Substitutions in a minibinder against a Bacteroidota shikimate dehydrogenase

The target is shikimate dehydrogenase from Bacteroidota, an enzyme of the pathway that supplies aromatic amino acids. The sequence used may cover only one domain.

Target sequence: MRQFGLIGKNLSHSFSKQYFEQKFGKEGITDASYSLFELVEIGEFTALVQEHQLSGLNVTIPYKEAILPYLDEIDEEAKAIGAVNTIQFTESGLKGFNTDVIGFRNSIKPFLENIHTRALILGTGGAAKAVAYVLENLGIKITYVSRNPKAENELSYTDINSFVMKHHLLIVNTTPIGTFPNITEAPELPYEYLTEQHFLYDLVYNPSETQFLQHAKAAGAIAINGEQMLKIQAEEAWKVWEKG

Starting binder, 93 residues: SELEEEVRDILEDLVEVQEEILERIGNEELGEKKEEVRRQIEEEKYDADKVVDIITLFDREASRAGPEEFKDQLRRLNKYRIKLTKVGSKMER

In silico complex, binder last:
């Protein structure tokens, strides 16, 4: 029996557990399981690995950075980001990967056009930095948006007007605004300036159509939620584990 | 005004970068766009919207020609784009 799982601190609900259980059923995989492993602190990781014959792990908040010292190798991209969401168990030890970045990149890339040369990234946290990493590597210039901008490359929401909207056709929401249960909320943007040339990407996946995305659809713009990103990162994690 | 002086300073810095790029990958379109920026400076009639589009063109052409070769110019173009975006936003208020 191949044992896979997710480590994190609060795992009452998990996209990945449901995803892999459905995958195993659909593909006739009968020799694998996917479990949730709640850790009070990262120091419990060593004992977890010793107590279970694990074949692979995913890592979520708050341990994606804290896990790094426990790994023997780190994939180049995950090392550049400084965060790991996937652990491969090999004969030579534990190797870390970041399939979240792959998920975002592969989910957005098919929809990008030559006109998407500049992006607004709503939020300045860890998710925003991961999004910025991907977009910059694709040649897209980014500007962060926050309520209290602190850096030269940040705008406030009150700075966002027709001029800013015209020059930033890609807009990525990395904030939790609009996620269940507060589904009537949306980032405070002047949505009346959206056009069919705009592309709105919401990292929120529940609800599948946030208020943010409803505005995009009303303008005829591209509207993508975070569900495909989550599916791709899970499939990429599976590919990592099949190699090991 | 202070906003117009700020735009003028940005455009003067931009022309310097445009000249550096044109020395290596000059073409007729890039030359015309540099002269458009010079004209805005001379006439003191500033169109931030058009200048952001001009910066985008120079960024694209320099990136295609050699992103490592033009690393400094690309950094400066991005800096001026951000500054102009902030000023343009204030001018619309």
């Amino acid at each position: 029996m191949r044992q896979f799982g997710l480590i994190g601190k609060n795992l009452s609900h998990s996209f990945s557990k449901q995803y892999f259980e459905q995958k195993f059923g659909k593909e006739g995989i009968t020799d694998a399981s996917y479990s949730l492993f709640e850790l009070v602190e990262i120091g419990e990781f060593t004992a977890l690995v010793q107590e279970h014959q694990l074949s692979g792990l995913n890592v979520t908040i708050p341990y994606k950075e804290a896990i790094l010292p426990y790994l023997d190798e780190i994939d180049e991209e995950a090392k550049a980001i400084g965060a790991v969401n996937t652990i491969q168990f090999t004969e030579s030890g534990l190797k870390g990967f970041n399939t979240d970045v792959i998920g975002f990149r592969n989910s957005i890339k098919p929809f990008l056009e030559n006109i998407h040369t500049r992006a607004l990234i709503l939020g300045t946290g860890g998710a925003a930095k991961a999004v910025a990493y991907v977009l910059e590597n694709l040649g897209i210039k980014i500007t962060y948006v926050s309520r209290n901008p602190k850096a030269e490359n940040e705008l406030s929401y009150t700075d966002i007007n027709s001029f800013v909207m015209k020059h930033h056709l890609l807009i990525v929401n990395t904030t939790p605004i609009g996620t269940f249960p507060n589904i009537t909320e949306a980032p405070e943007l002047p949505y009346e300036y959206l056009t069919e040339q705009h592309f709105l990407y919401d990292l929120v996946y529940n609800p599948s159509e946030t208020q943010f995305l409803q505005h995009a659809k009303a303008a005829g713009a591209i509207a993508i939620n975070g569900e495909q990103m989550l599916k791709i990162q899970a499939e990429e994690a599976w590919k990592v584990w099949e190699k090991g | 005004s202070e906003l117009e002086e700020e735009v003028r300073d940005i455009l003067e810095d931009l022309v310097e970068v445009q000249e550096e790029i044109l020395e290596r990958i000059g073409n007729e379109e890039l030359g015309e766009k540099k002269e458009e920026v010079r004209r805005q400076i001379e006439e003191e009639k500033y169109d931030a919207d058009k200048v952001v589009d001009i910066i985008t063109l120079f960024d694209r052409e320099a990136s295609r020609a050699g992103p490592e070769e033009f690393k400094d110019q690309l950094r400066r173009l991005n800096k001026y784009r951000i500054k102009l975006t902030k000023v343009g936003s204030k001018m619309e208020r």

The target site spans strand residues (R118, K141 to T143, E154, L155), helical residues (T158, D159, F163, V164, K166, H167) and loop residues that include E152, N153 and N161. All structures and outcomes here are computational predictions assessed at the interface, and none is a measurement. Each variant is compared with the template, the best design up to that point. Substitutions always refer to the binder. The first template is the starting design, which the model cannot place reliably on the target.

Variant 1. D53A in helix 3, combined with R81K in helix 4, ranks lower than the template. The pair removes a negative charge and exchanges one basic side chain for another. Neither design has a dependable placement, so contacts cannot explain the drop.

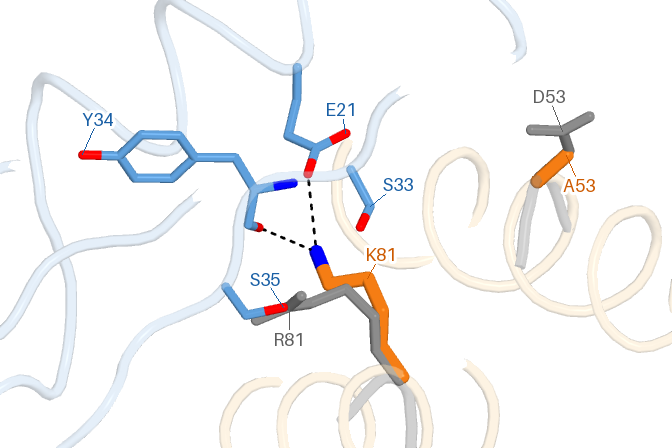
R81K and D53A near target E21, S33, Y34 and S35, with the old binder laid onto the new pose, old side chains in gray, new ones in orange and target residues in blue. These views use one predicted model apiece and draw its polar contacts as dashes; the text follows the consensus of the predictions, so the two can differ.

Variant 2. With D59E in helix 3 and I82S in helix 4, the binder is less likely to bind, by the model. An acidic side chain lengthens and a hydrophobic one becomes small and polar, but the docking remains too uncertain to interpret either change.

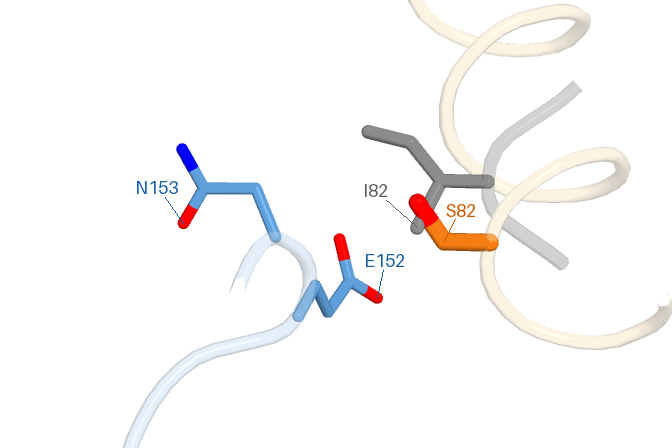
I82S with target E152 and N153.

Variant 3. I82V alone ranks lower. Valine keeps the branched hydrocarbon character with one carbon fewer, and the binder still lacks a defined position.

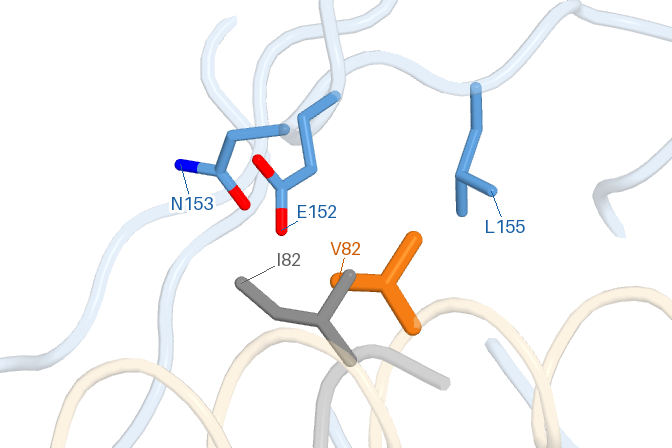
I82V beside target E152, N153 and L155.

Variant 4. D59S in helix 3 and K86R in helix 4 leave the ranking about level. One removes an acid and the other preserves a positive charge. No reliable interface emerges, and the template is retained.

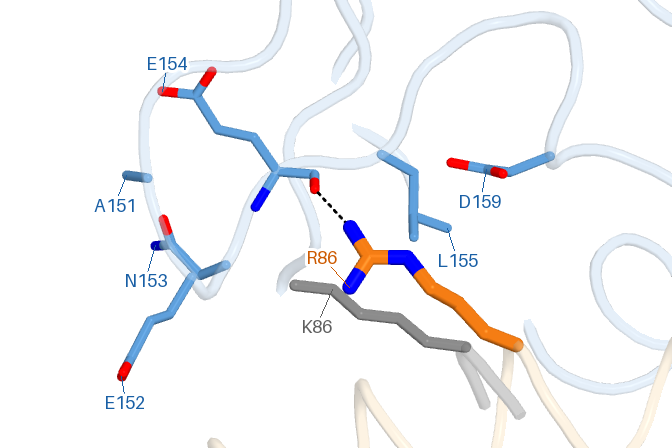
K86R with target A151 to L155 and D159.

Variant 5. N78H, in helix 4, is expected to give a weaker binder. An imidazole ring replaces a small amide, with no trustworthy contacts before or after to show why this hurts.

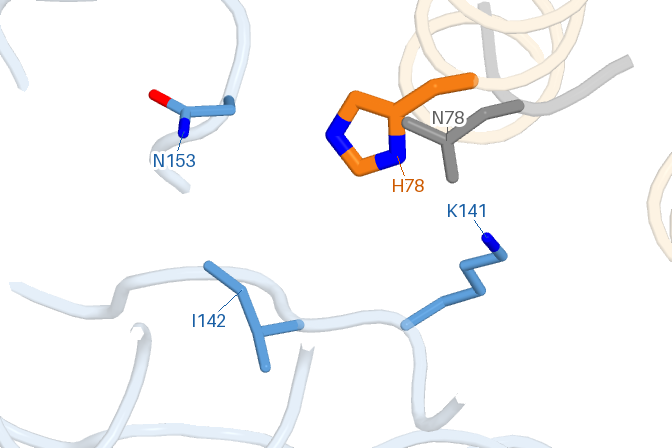
N78H near target K141, I142 and N153.

Variant 6. D53R ranks below the template. It reverses a charge on helix 3, and the binder's placement stays unresolved.

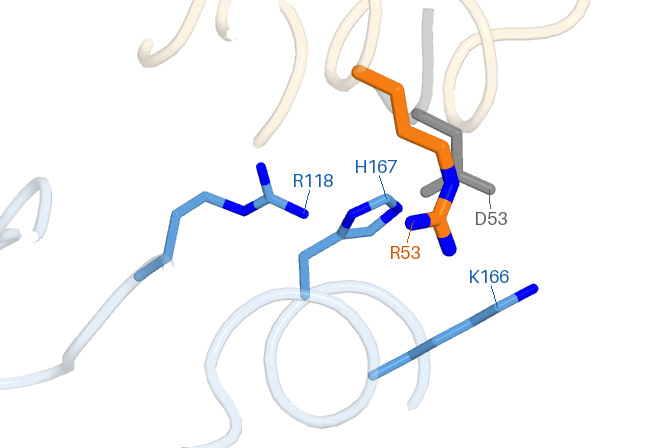
D53R with target R118, K166 and H167.

Variant 7. D53G also makes binding less likely, by the model, and again yields no credible docking. Alanine, arginine and glycine all remove the acid at this position, which suggests that the charge is useful, although the alanine was not tested alone.

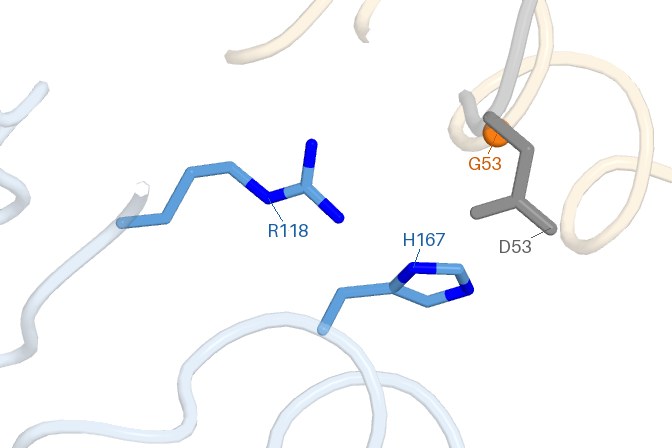
D53G beside target R118 and H167.

Variant 8. E92S, near the end of helix 4, ranks far higher and becomes the template. The binder now takes a defined position, with helices 3 and 4 against the site and S92 hydrogen bonding to target N161. The new bond may help, but so may the removal of a long, charged side chain from this spot.

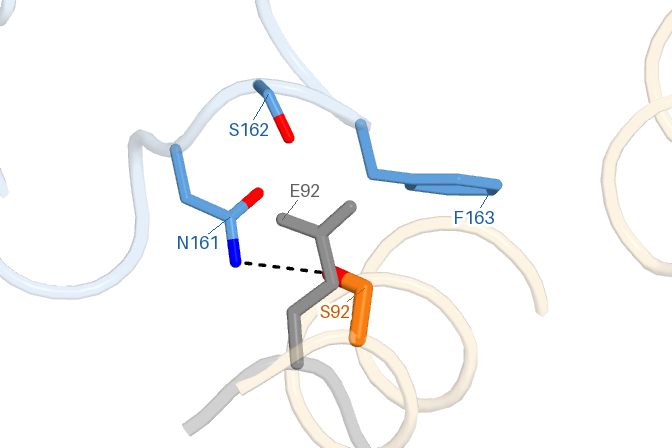
E92S with target N161, S162 and F163.

Variant 9. S89A, in helix 4, is expected to be a weaker binder. Binder S89 hydrogen bonds to target N161 and the backbone of target D159, whereas alanine keeps only a main-chain bond to N161. The bond from binder S92 to N161 also disappears. The S89 hydroxyl appears to secure this end of the helix.

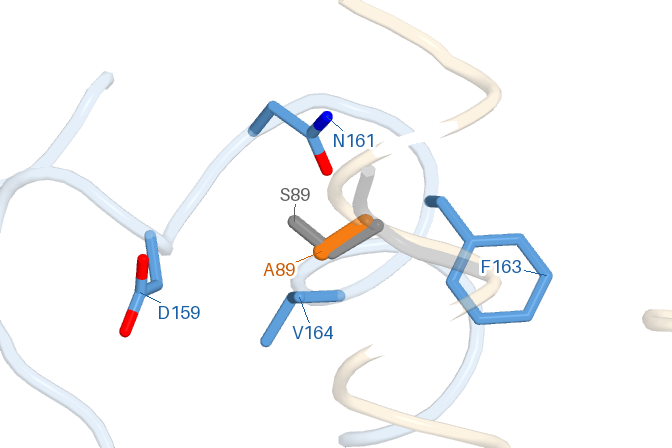
S89A among target D159, N161, F163 and V164.

Variant 10. S63H in helix 3, together with I82V, ranks far lower. Neither serine nor histidine at 63 touches the target consistently, and valine at 82 rests against target N153 as isoleucine does. These contacts leave the large drop unexplained.

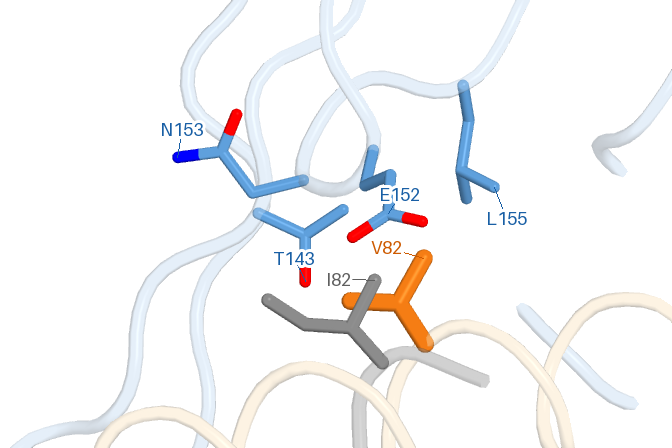
I82V with target T143, E152, N153 and L155.

Variant 11. A48M and T56Y, both in helix 3, make the design much less likely to bind, by the model. Binder A48 lies against target F163, a contact that methionine does not hold. Tyrosine at 56 trades the threonine's hydrogen bond to target R118 for packing against R118 and H167.

The binder shifts, and its D49 loses a salt bridge to target K166 as well as its hydrogen bond and packing with H167. New contacts from binder V52, D53 and S63 to target F163, H167 and K141, respectively, do not compensate. The added bulk probably displaces helix 3, though either substitution could be responsible.

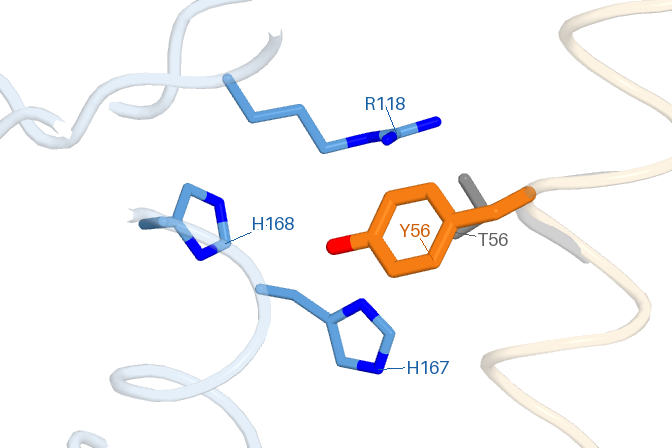
T56Y near target R118, H167 and H168, with the old binder laid onto the new pose.

Variant 12. V52I in helix 3 with N78M in helix 4 is expected to be a stronger binder, and both substitutions carry forward. Isoleucine keeps the valine's contacts with target R118 and H167 and also reaches F163. Methionine lies against target N153, where asparagine only grazed K141. Binder I82 gains contact with target T143, while binder R81 stops packing against K141 and binder K86 loses a hydrogen bond to the E152 backbone. Fuller nonpolar packing plausibly outweighs these losses, but the two substitutions cannot be credited separately.

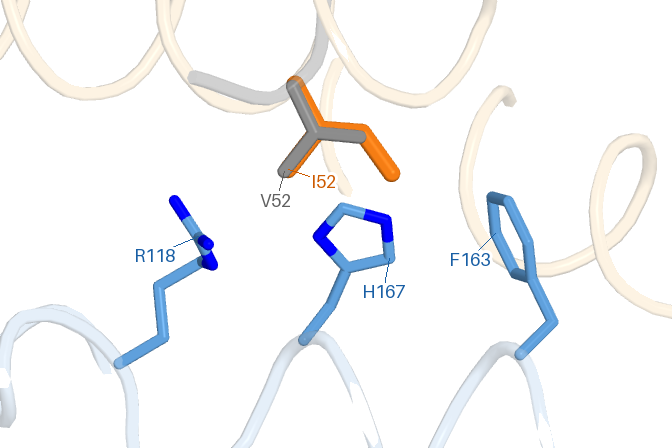
V52I with target R118, F163 and H167.

Variant 13. K86N, in helix 4, ranks far lower. The template's lysine lies against target L155, and with asparagine the model can no longer place the binder reliably. A short amide probably cannot replace the lysine's long hydrocarbon stem, and the lost positive charge may also matter on this acidic stretch of the target.

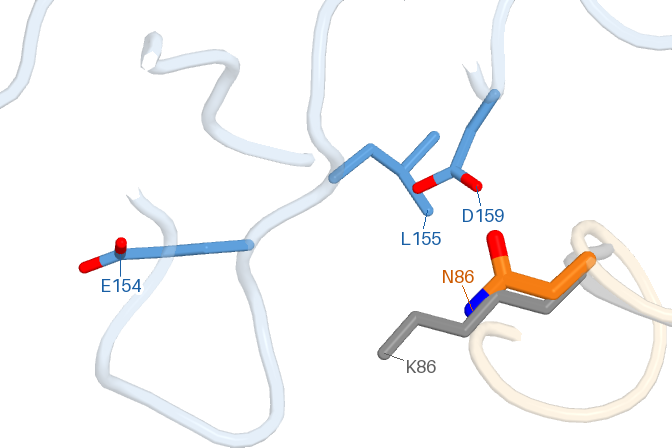
K86N near target E154, L155 and D159, with the variant laid onto the earlier design's pose.

Variant 14. D53E in helix 3 and L84E in helix 4 are expected to give a much weaker binder. In the template, D53 forms a salt bridge with target R118 and L84 only brushes target F163. The variant has no dependable docking. A longer acid could misalign the salt bridge, or a charge in place of leucine could disturb the binder's own packing.

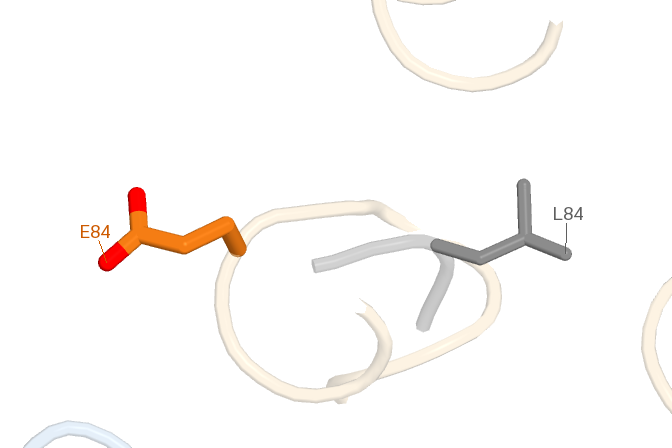
L84E with the variant laid onto the earlier design's pose and no target residue close enough to draw.

Variant 15. With I52L in helix 3 and R81H in helix 4, binding is far less likely, by the model. Binder I52 fits against target R118, F163 and H167, and binder R81 hydrogen bonds to target T143 and the I142 backbone. After the change, the placement is uncertain. Leucine branches differently and histidine lacks arginine's reach, so either could spoil the fit.

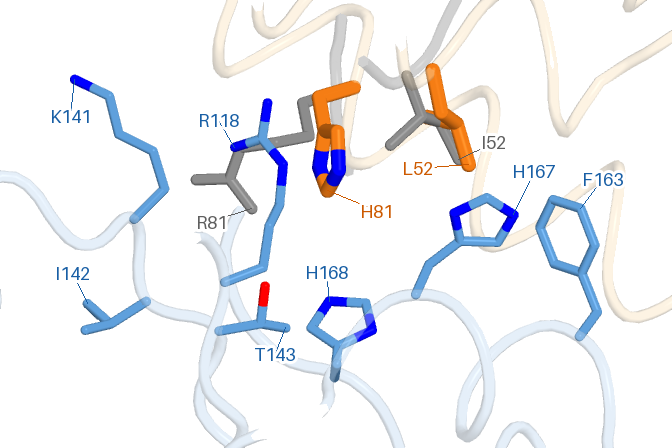
I52L and R81H with target R118, K141 to T143, F163, H167 and H168.

Variant 16. I82V with S92A, both in helix 4, ranks higher, and the pair is kept. Valine preserves the packing against target T143 and N153. Alanine gives up the hydrogen bond to target N161 and only skims N161 and F163. Elsewhere, binder K79 gains a salt bridge to target E152 and binder T85 meets target V164.

Smaller side chains may let helix 4 settle more favorably. However, I82V also appears in lower-ranking variants 3 and 10, so any benefit from it would depend on context. The serine's hydrogen bond at 92 is evidently dispensable here, which suggests that losing the glutamate is what matters in variant 8.

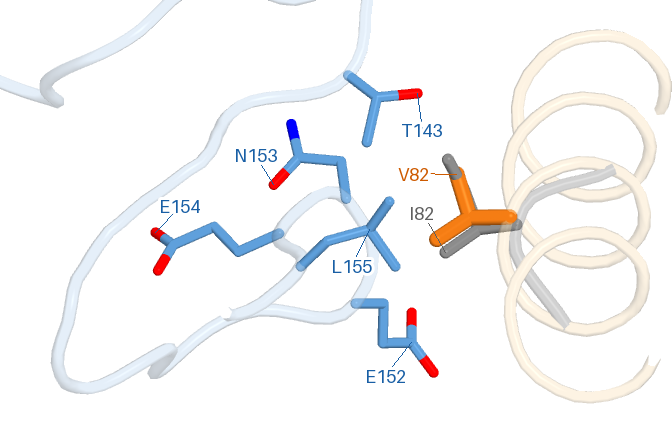
I82V with target T143 and E152 to L155.

The best design overall is variant 16, which differs from the start by V52I, N78M, I82V and E92A. It ranks far higher than the starting design, and its interface is predicted with confidence.

Final sequence: SELEEEVRDILEDLVEVQEEILERIGNEELGEKKEEVRRQIEEEKYDADKVIDIITLFDREASRAGPEEFKDQLRRLMKYRVKLTKVGSKMAR

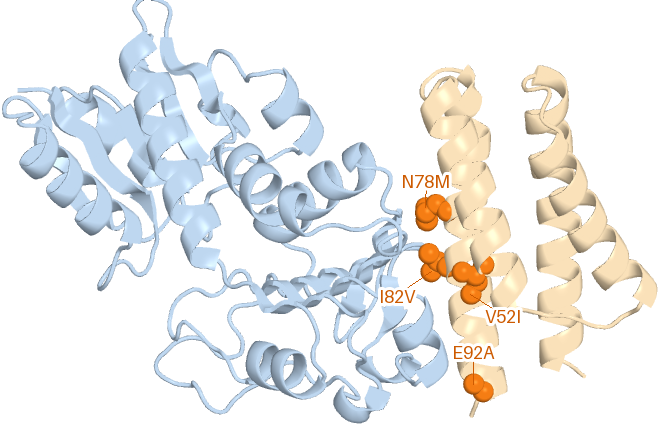
The whole final complex, with the target in pale blue, the binder in pale orange and side chains that differ from the start as orange spheres.

The predictions favor a binder that meets this target with two helices. On helix 3, they favor acids facing the target's basic residues: D49 at K166 and H167, D53 at R118, and D59 at K141. Between these, a small A48 and a branched I52 cover target F163, and the T56 hydroxyl bonds to target R118.

On helix 4, they favor long basic side chains, with K79 pairing with target E152, R81 bonding to target I142 and T143, and K86 lying along target L155. Binder M78, V82 and T85 supply packing against target N153, T143 and V164. At the far end, the S89 hydroxyl serves target D159 and N161, position 92 is best small and uncharged, and binder R93 reaches the backbone of target T158.

Single substitutions argue against glutamate at binder position 92, alanine at 89, asparagine at 86 and, less securely, histidine at 78 or removal of the acid at 53. The predictions also disfavor A48M with T56Y, D53E with L84E, I52L with R81H, and S63H with I82V, though only as pairs.